# Design review: a minibinder for a DUF3060 protein

The target is a DUF3060 domain-containing protein from Pseudomonadaceae.

Target sequence: MPKFPLAGALLALTLAPLAQAEPVSIDGVGLTRDVPCQGQDVAITGSANHIRLTGTCGAVTVYGSEHQVSLEQGGALSVSGIQNQVTAGRVERLEVDTAKNRVQAALEGRAPNHAQLAVSGADHNLELVFKGPAVVNLSGADNQLRWSGSEPLMTVQGVDNRIERQP

Starting binder sequence: QSFVDLLKSNGGNLAIYGRIAQDIPALIQNLKGVLEDMKRHHHHHHDDDDEDEEQERRMEAMIAEIEEEIEEYEDIYEKVLAQ

This is the structural model for those sequences.
């Protein structure tokens, strides 16, 4: 009986790796980076990095001090630490903690989920556009939220937080 | 220091203390975490000696600013607890 490898056609289908978005980690001090996203998560750590994220990212984490970050679109955006400045074209969720962070973003959920904003800590400055239903939980002290667009369901706790609707 | 100034100008309002007491320790811990990460990154550049020294001075200045913020928040928290 002739030996015919039947695996030739089957091996081509079973061995192909699935394309997956690899996470991006940017860790340093005073770096300048442009990152084209195609769904990958991005973690930025260290200090004073200048990061431009284009395309559509997954989860983006900004952690440290004095980072300047821009992104076009993403899933969750987390800004932790002090004196970070972040601008986002559109994200589904935003978390901001610690102190003195400045964030400008549009928030738009992915149906049936509402957009989410969670703020804690002190002296944050947020300028947000809500593009659809959203839930806001803001706590802490001396935080400023200027917002426009759809009115969110808002819970505010703490002291001297300022919430202003923009035209 | 808007938050520190607010607490000083309110003269220790007891209603404010009740709401702030839970947030201050978390804020301090977050700042200490950032500080520890900065200290771990303190010597990553070896490309140019002059650039490495200038970057080191900037890192030291940023570290000093965060240490000062931590001290201010810790001082406020001790006053809150003393009420």

All structures, and all verdicts on binding, are computed rather than measured.

## Candidate 1

Against the starting sequence, Ser2Arg/Phe3Arg/Val34Ala/Asp37Pro is predicted to lose heavily on binding. In helix 1, the original Ser2 hydrogen-bonds to target Asp142, and Phe3 rests on target Ala122 and Ala141. In helix 2, Val34 and Asp37 both meet target Tyr63. The variant cannot be placed reliably. Lost nonpolar contact and a helix-distorting proline are plausible causes, but their effects cannot be separated.

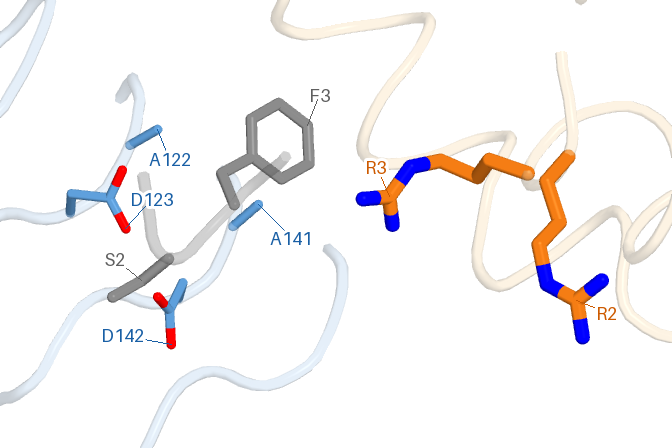
Phe3Arg and Ser2Arg, overlaid on the starting pose near target Ala122, Asp123, Ala141 and Asp142, with old side chains gray, new ones orange and target residues blue. Here and below, any dashes link polar atoms that lie close in one sampled model; the text follows the consensus of the predictions, so the two can differ.

## Candidate 2

When Leu6Trp/Ile20Trp/His41Thr/Met62Glu is modeled, the complex is destabilized. The original residues touch target Asp160, Val159, the patch around Asp27, and Glu66, respectively. No dependable structure emerges. The tryptophans may be too bulky, or Glu62 may repel target Glu66.

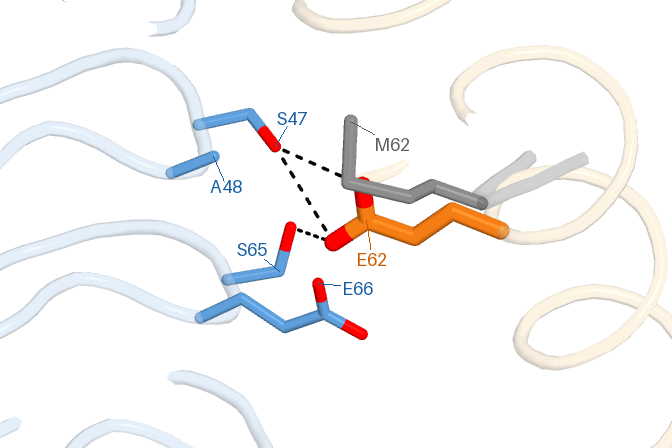
Met62Glu beside target Ser47, Ala48, Ser65 and Glu66.

## Candidate 3

If Leu27Ile is applied, binding is expected to go up. Leucine at this helix 2 position touches target Thr98, while isoleucine also reaches target Gly121. Branching closer to the backbone may fit better against the surface that glycine leaves exposed. Elsewhere, binder Glu69 gains contact with target Ile82, and binder His41 loses target Gly46. This candidate becomes the parent sequence.

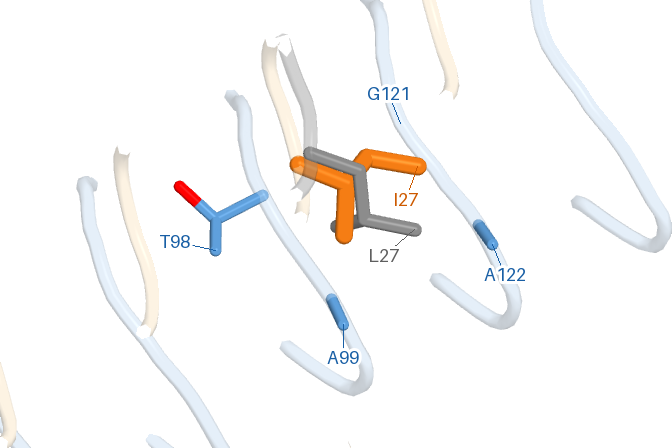
Leu27Ile with target Thr98, Ala99, Gly121 and Ala122.

## Candidate 4

The binder bearing Lys39Glu is predicted to hold the target about as well as the parent sequence. Neither residue at this helix 2 position makes lasting contact with the target, which probably explains why reversing the charge matters little. The mutation is not kept.

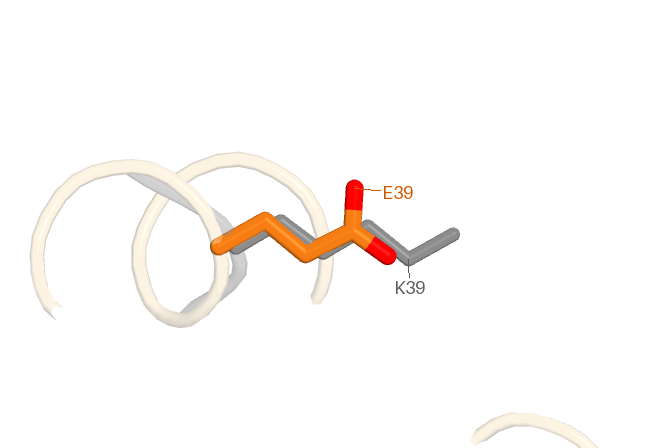
Lys39Glu, with no target residue near enough to draw.

## Candidate 5

Against the parent sequence, Ile27Arg loses by a wide margin on predicted binding. Isoleucine fits against target Thr98 and Gly121, whereas the arginine variant has no trustworthy placement. A long, charged side chain appears ill suited to a spot that accepts leucine and isoleucine.

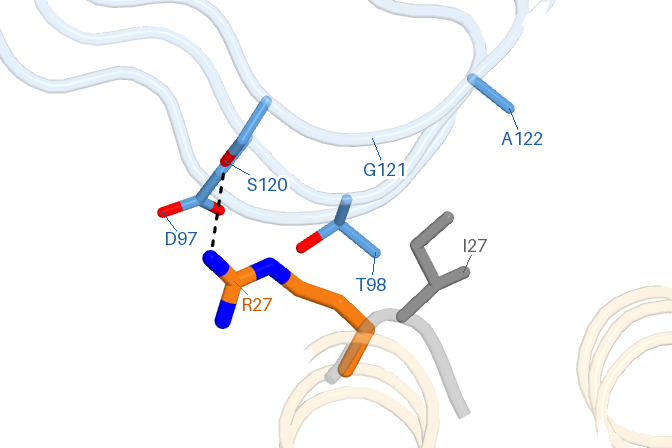
Ile27Arg among target Asp97, Thr98, Ser120, Gly121 and Ala122.

## Candidate 6

Modeling His41Asn gives a less stable complex. Asparagine preserves the hydrogen bond from helix 2 to target Asp27 but gives up histidine's contact with target Gly28 and Val29. The position seems to need enough size to cover that strand as well as a polar group.

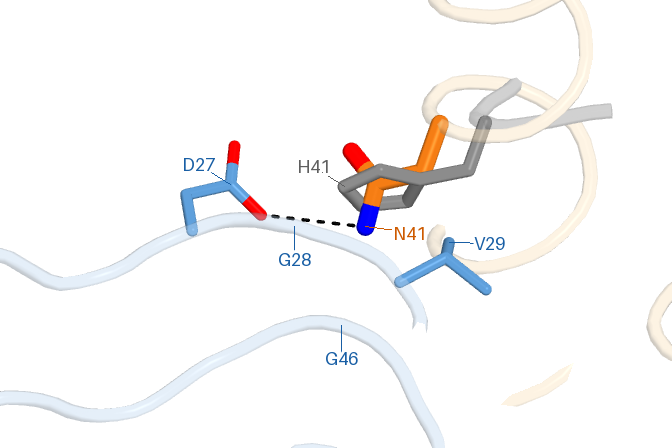
His41Asn beside target Asp27, Gly28, Val29 and Gly46.

## Candidate 7

With Tyr73Asn applied, predicted binding drops sharply. Tyr73, in helix 3, only grazes target Ala99, Ala122 and Asp123, yet the variant cannot be positioned with confidence. Such light contacts do not explain so large a loss. The ring may also support the binder's own fold, and asparagine is a poor helix former.

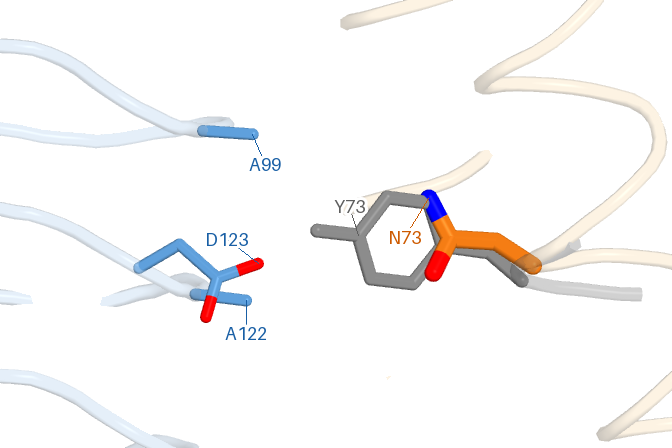
Tyr73Asn near target Ala99, Ala122 and Asp123.

## Candidate 8

The binder bearing Val34Phe is expected to stick far worse than the parent sequence. Valine lies against target Tyr63 and Gly64, with a backbone hydrogen bond to that tyrosine. Phenylalanine adds contact with target Ser65, but the backbone hydrogen bonds from binder positions 33 and 34 disappear, and binder His41 leaves target Gly28 and Val29. A new hydrogen bond from binder Asp37 to target Tyr63 does not compensate. The ring probably props helix 2 away from the surface.

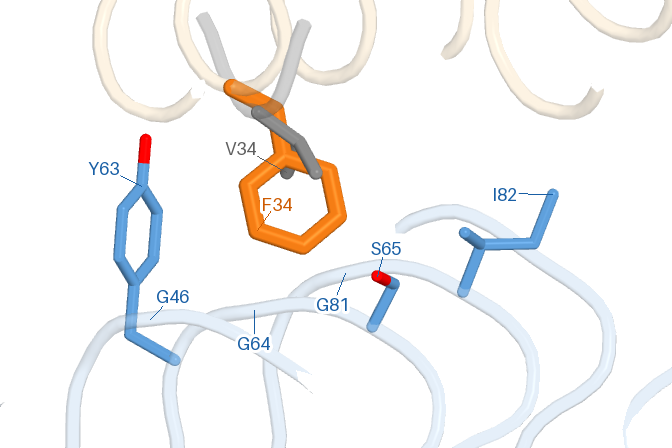
Val34Phe with target Tyr63, Gly64, Ser65 and their neighbors.

## Candidate 9

Compared with the parent sequence, Met62Lys is predicted to lose on binding. This helix 3 methionine touches target Ser47 and Glu66. Lysine forms a salt bridge with the glutamate but loses the serine contact. The charge pair may not repay the lost packing and the cost of shedding water.

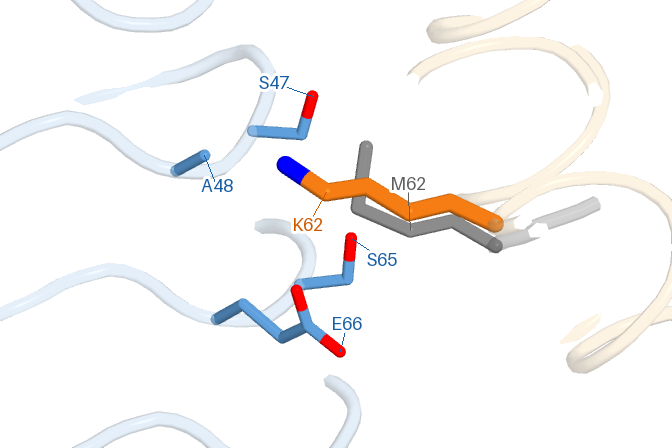
Met62Lys beside target Ser47, Ala48, Ser65 and Glu66.

## Candidate 10

When Ile66Ser is modeled, the complex is strongly destabilized. Ile66 in helix 3 presses against target Ile82, while the small, polar serine makes no stable contact. This hydrophobic pairing looks like an anchor of the interface.

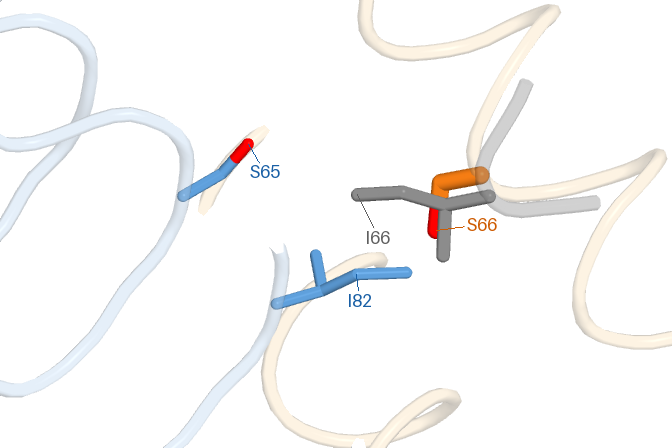
Ile66Ser near target Ser65 and Ile82.

## Candidate 11

If Leu31Ala is introduced, computed binding goes down. Leucine in helix 2 spans target Ile82 and Thr98, but alanine reaches only the former. Binder Asn30 also loses its hydrogen bond to target Thr98, and binder Glu69 its contact with target Ile82. Leucine's length apparently helps seat the surrounding residues.

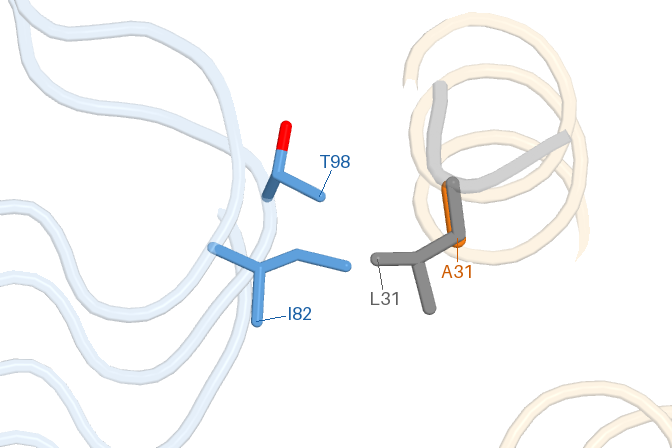
Leu31Ala with target Ile82 and Thr98.

## Candidate 12

The binder carrying Arg19Ile/Val34Ala/Met62Phe/Tyr73Phe is predicted to bind much more weakly than the parent sequence. Arg19 has no lasting target contact to lose, and Tyr73 has only light ones. Val34 covers target Tyr63 and Gly64, and Met62 meets target Ser47 and Glu66, so shrinking one and stiffening the other could spoil the fit. There is no reliable pose, and no single mutation can be blamed.

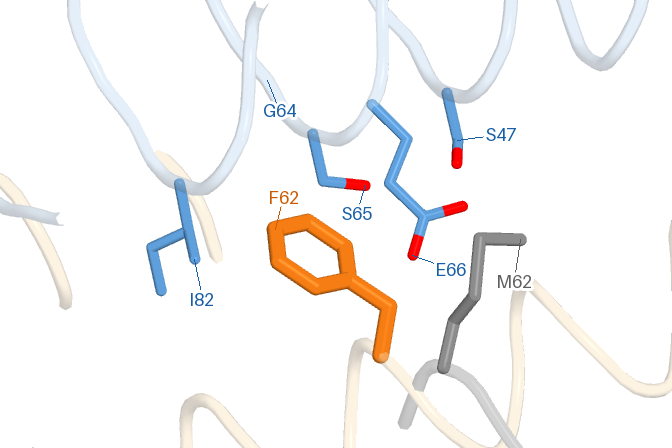
Met62Phe among target Ser47, Gly64, Ser65, Glu66 and Ile82.

## Candidate 13

Against the parent sequence, Tyr73Trp wins on predicted binding. Where tyrosine only brushes the target, tryptophan settles onto target Ala122. The larger ring plausibly closes a gap over the alanine's methyl group, consistent with the poor showing of the smaller asparagine. Trp73 joins Ile27 in the parent sequence.

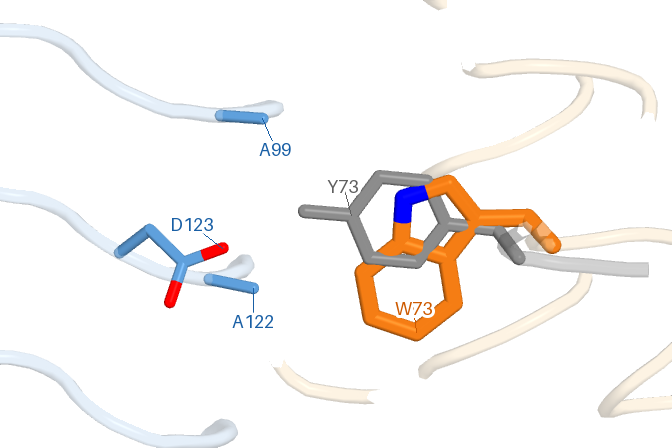
Tyr73Trp near target Ala99, Ala122 and Asp123.

## Candidate 14

When Phe3Tyr/Ala26Arg/His41Arg/Glu72Lys is modeled, the complex is stabilized. Arg41 replaces a hydrogen bond to target Asp27 with a salt bridge, keeps target Val29, and trades target Gly28 for Gly46. In helix 3, Lys72 pairs with target Asp123, where glutamate had no steady partner. Tyr3 gives up phenylalanine's contacts with target Ala141 and Val159, and position 26 stays unengaged.

Elsewhere, binder Met38 gains target Ser47, binder Asp37 no longer sits near the like charge of target Asp27, and binder Asp23 loses a hydrogen bond to the backbone of target Gly140. The salt bridges are a plausible source of the gain, though neither is tested alone. All four mutations enter the parent sequence.

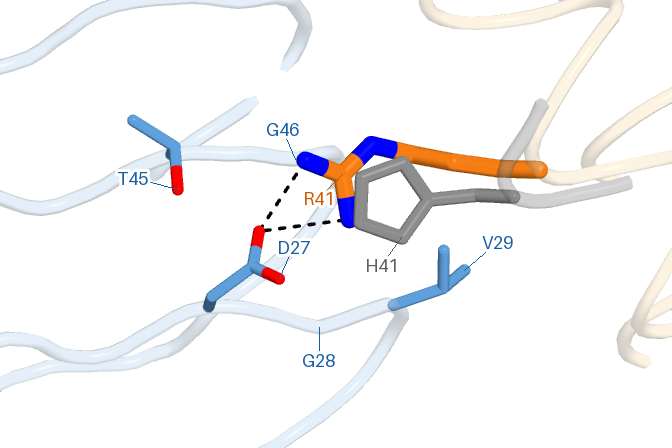
His41Arg beside target Asp27, Gly28, Val29, Thr45 and Gly46.

## Candidate 15

If Leu81Glu is applied, binding is expected to stay roughly flat. The position lies near the end of helix 3, and neither side chain engages the target. The parent sequence keeps leucine.

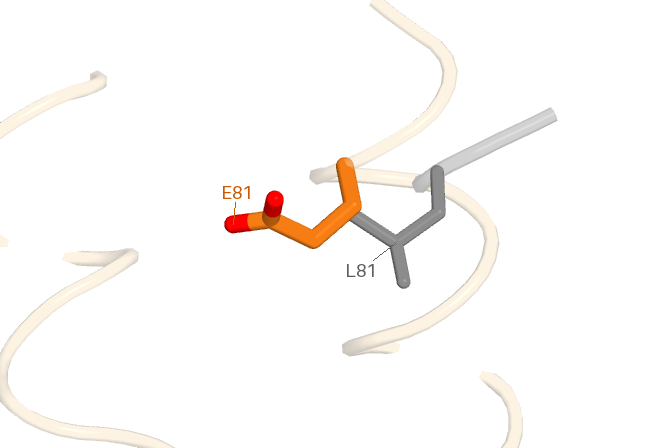
Leu81Glu, with no target residue within drawing range.

## Candidate 16

The binder bearing Tyr17Ala/Gly33Ser/Asp37Asn/Gln55Glu is computed to stick far worse than the parent sequence. Ala17 in helix 2 loses tyrosine's contact with target Val159. Gln55 in helix 3 lies against target Val29 and hydrogen-bonds to its backbone, whereas glutamate, which lacks the amide donor, hardly reaches it. Binder Met38 also loses target Ser47.

Ser33, like glycine, merely skims target Tyr63. New hydrogen bonds join Asn37 to target Tyr63 and binder Arg19 to target Gln157. The losses at the two target valines may outweigh these gains, but the mutations are not tested separately.

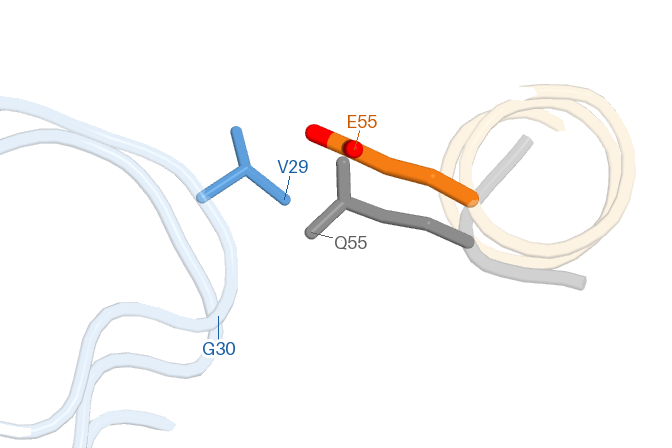
Gln55Glu near target Val29 and Gly30.

## Candidate 17

Against the parent sequence, Arg19Asn/Val34Tyr/Asp37Ile/Glu65Val is predicted to lose badly on binding. Binder Arg19, Asp37 and Glu65 only brush target Gly158, Gly46 and Gln83, respectively, while Val34 sits closely on target Tyr63 and Gly64. The variant yields no credible pose. Crowding by Tyr34 would echo Val34Phe, although the other mutations may contribute.

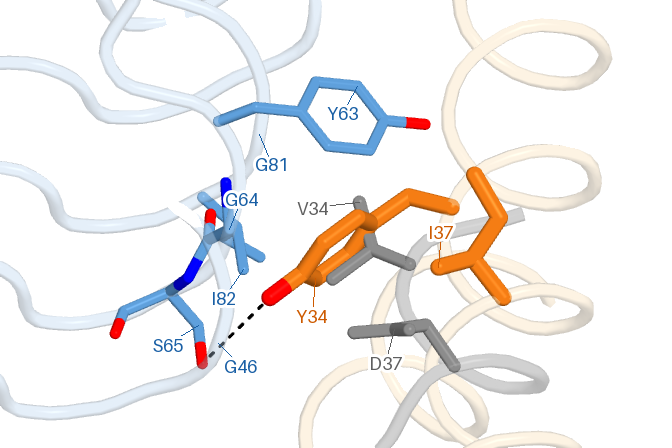
Val34Tyr and Asp37Ile with target Gly46, Tyr63, Gly64, Ser65, Gly81 and Ile82.

## The resulting design

Candidate 14 is the best overall, with far better predicted binding than the start. In total it carries Phe3Tyr/Ala26Arg/Leu27Ile/His41Arg/Glu72Lys/Tyr73Trp.

Final sequence: QSYVDLLKSNGGNLAIYGRIAQDIPRIIQNLKGVLEDMKRRHHHHHDDDDEDEEQERRMEAMIAEIEEEIEKWEDIYEKVLAQ

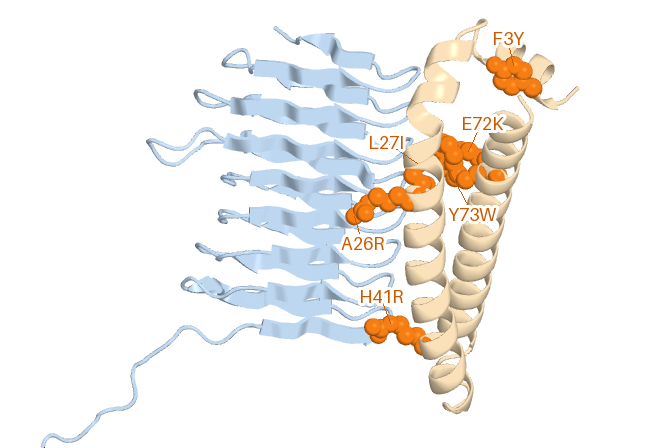
The final complex, with the target pale blue, the binder pale orange and side chains that differ from the start as orange spheres.

## What this target wants

The predictions favor closely fitted nonpolar side chains on helices 2 and 3. Single mutations support Ile27 at target Gly121, Leu31 across target Ile82 and Thr98, a compact Val34 at target Tyr63 and Gly64, and Ile66 on target Ile82. They also favor an uncharged Met62 beside target Glu66 and the large ring of Trp73 over target Ala122.

Around this core, the models favor positive charges facing target aspartates: Arg41 at Asp27 and Lys72 at Asp123. Binder Gln55 and Met59 cover target Val29, while binder Ile16, Tyr17 and Ile20 gather on target Val159. These preferences are less certain, since they rest on combined mutations or on contacts alone.

The predictions argue against an aromatic ring at binder position 34, arginine at 27, lysine at 62, and small side chains at 31, 41, 66 or 73. They show no gain from glutamate at the noncontacting positions 39 and 81, and they caution against adding a hydrogen bond or salt bridge at the expense of core packing.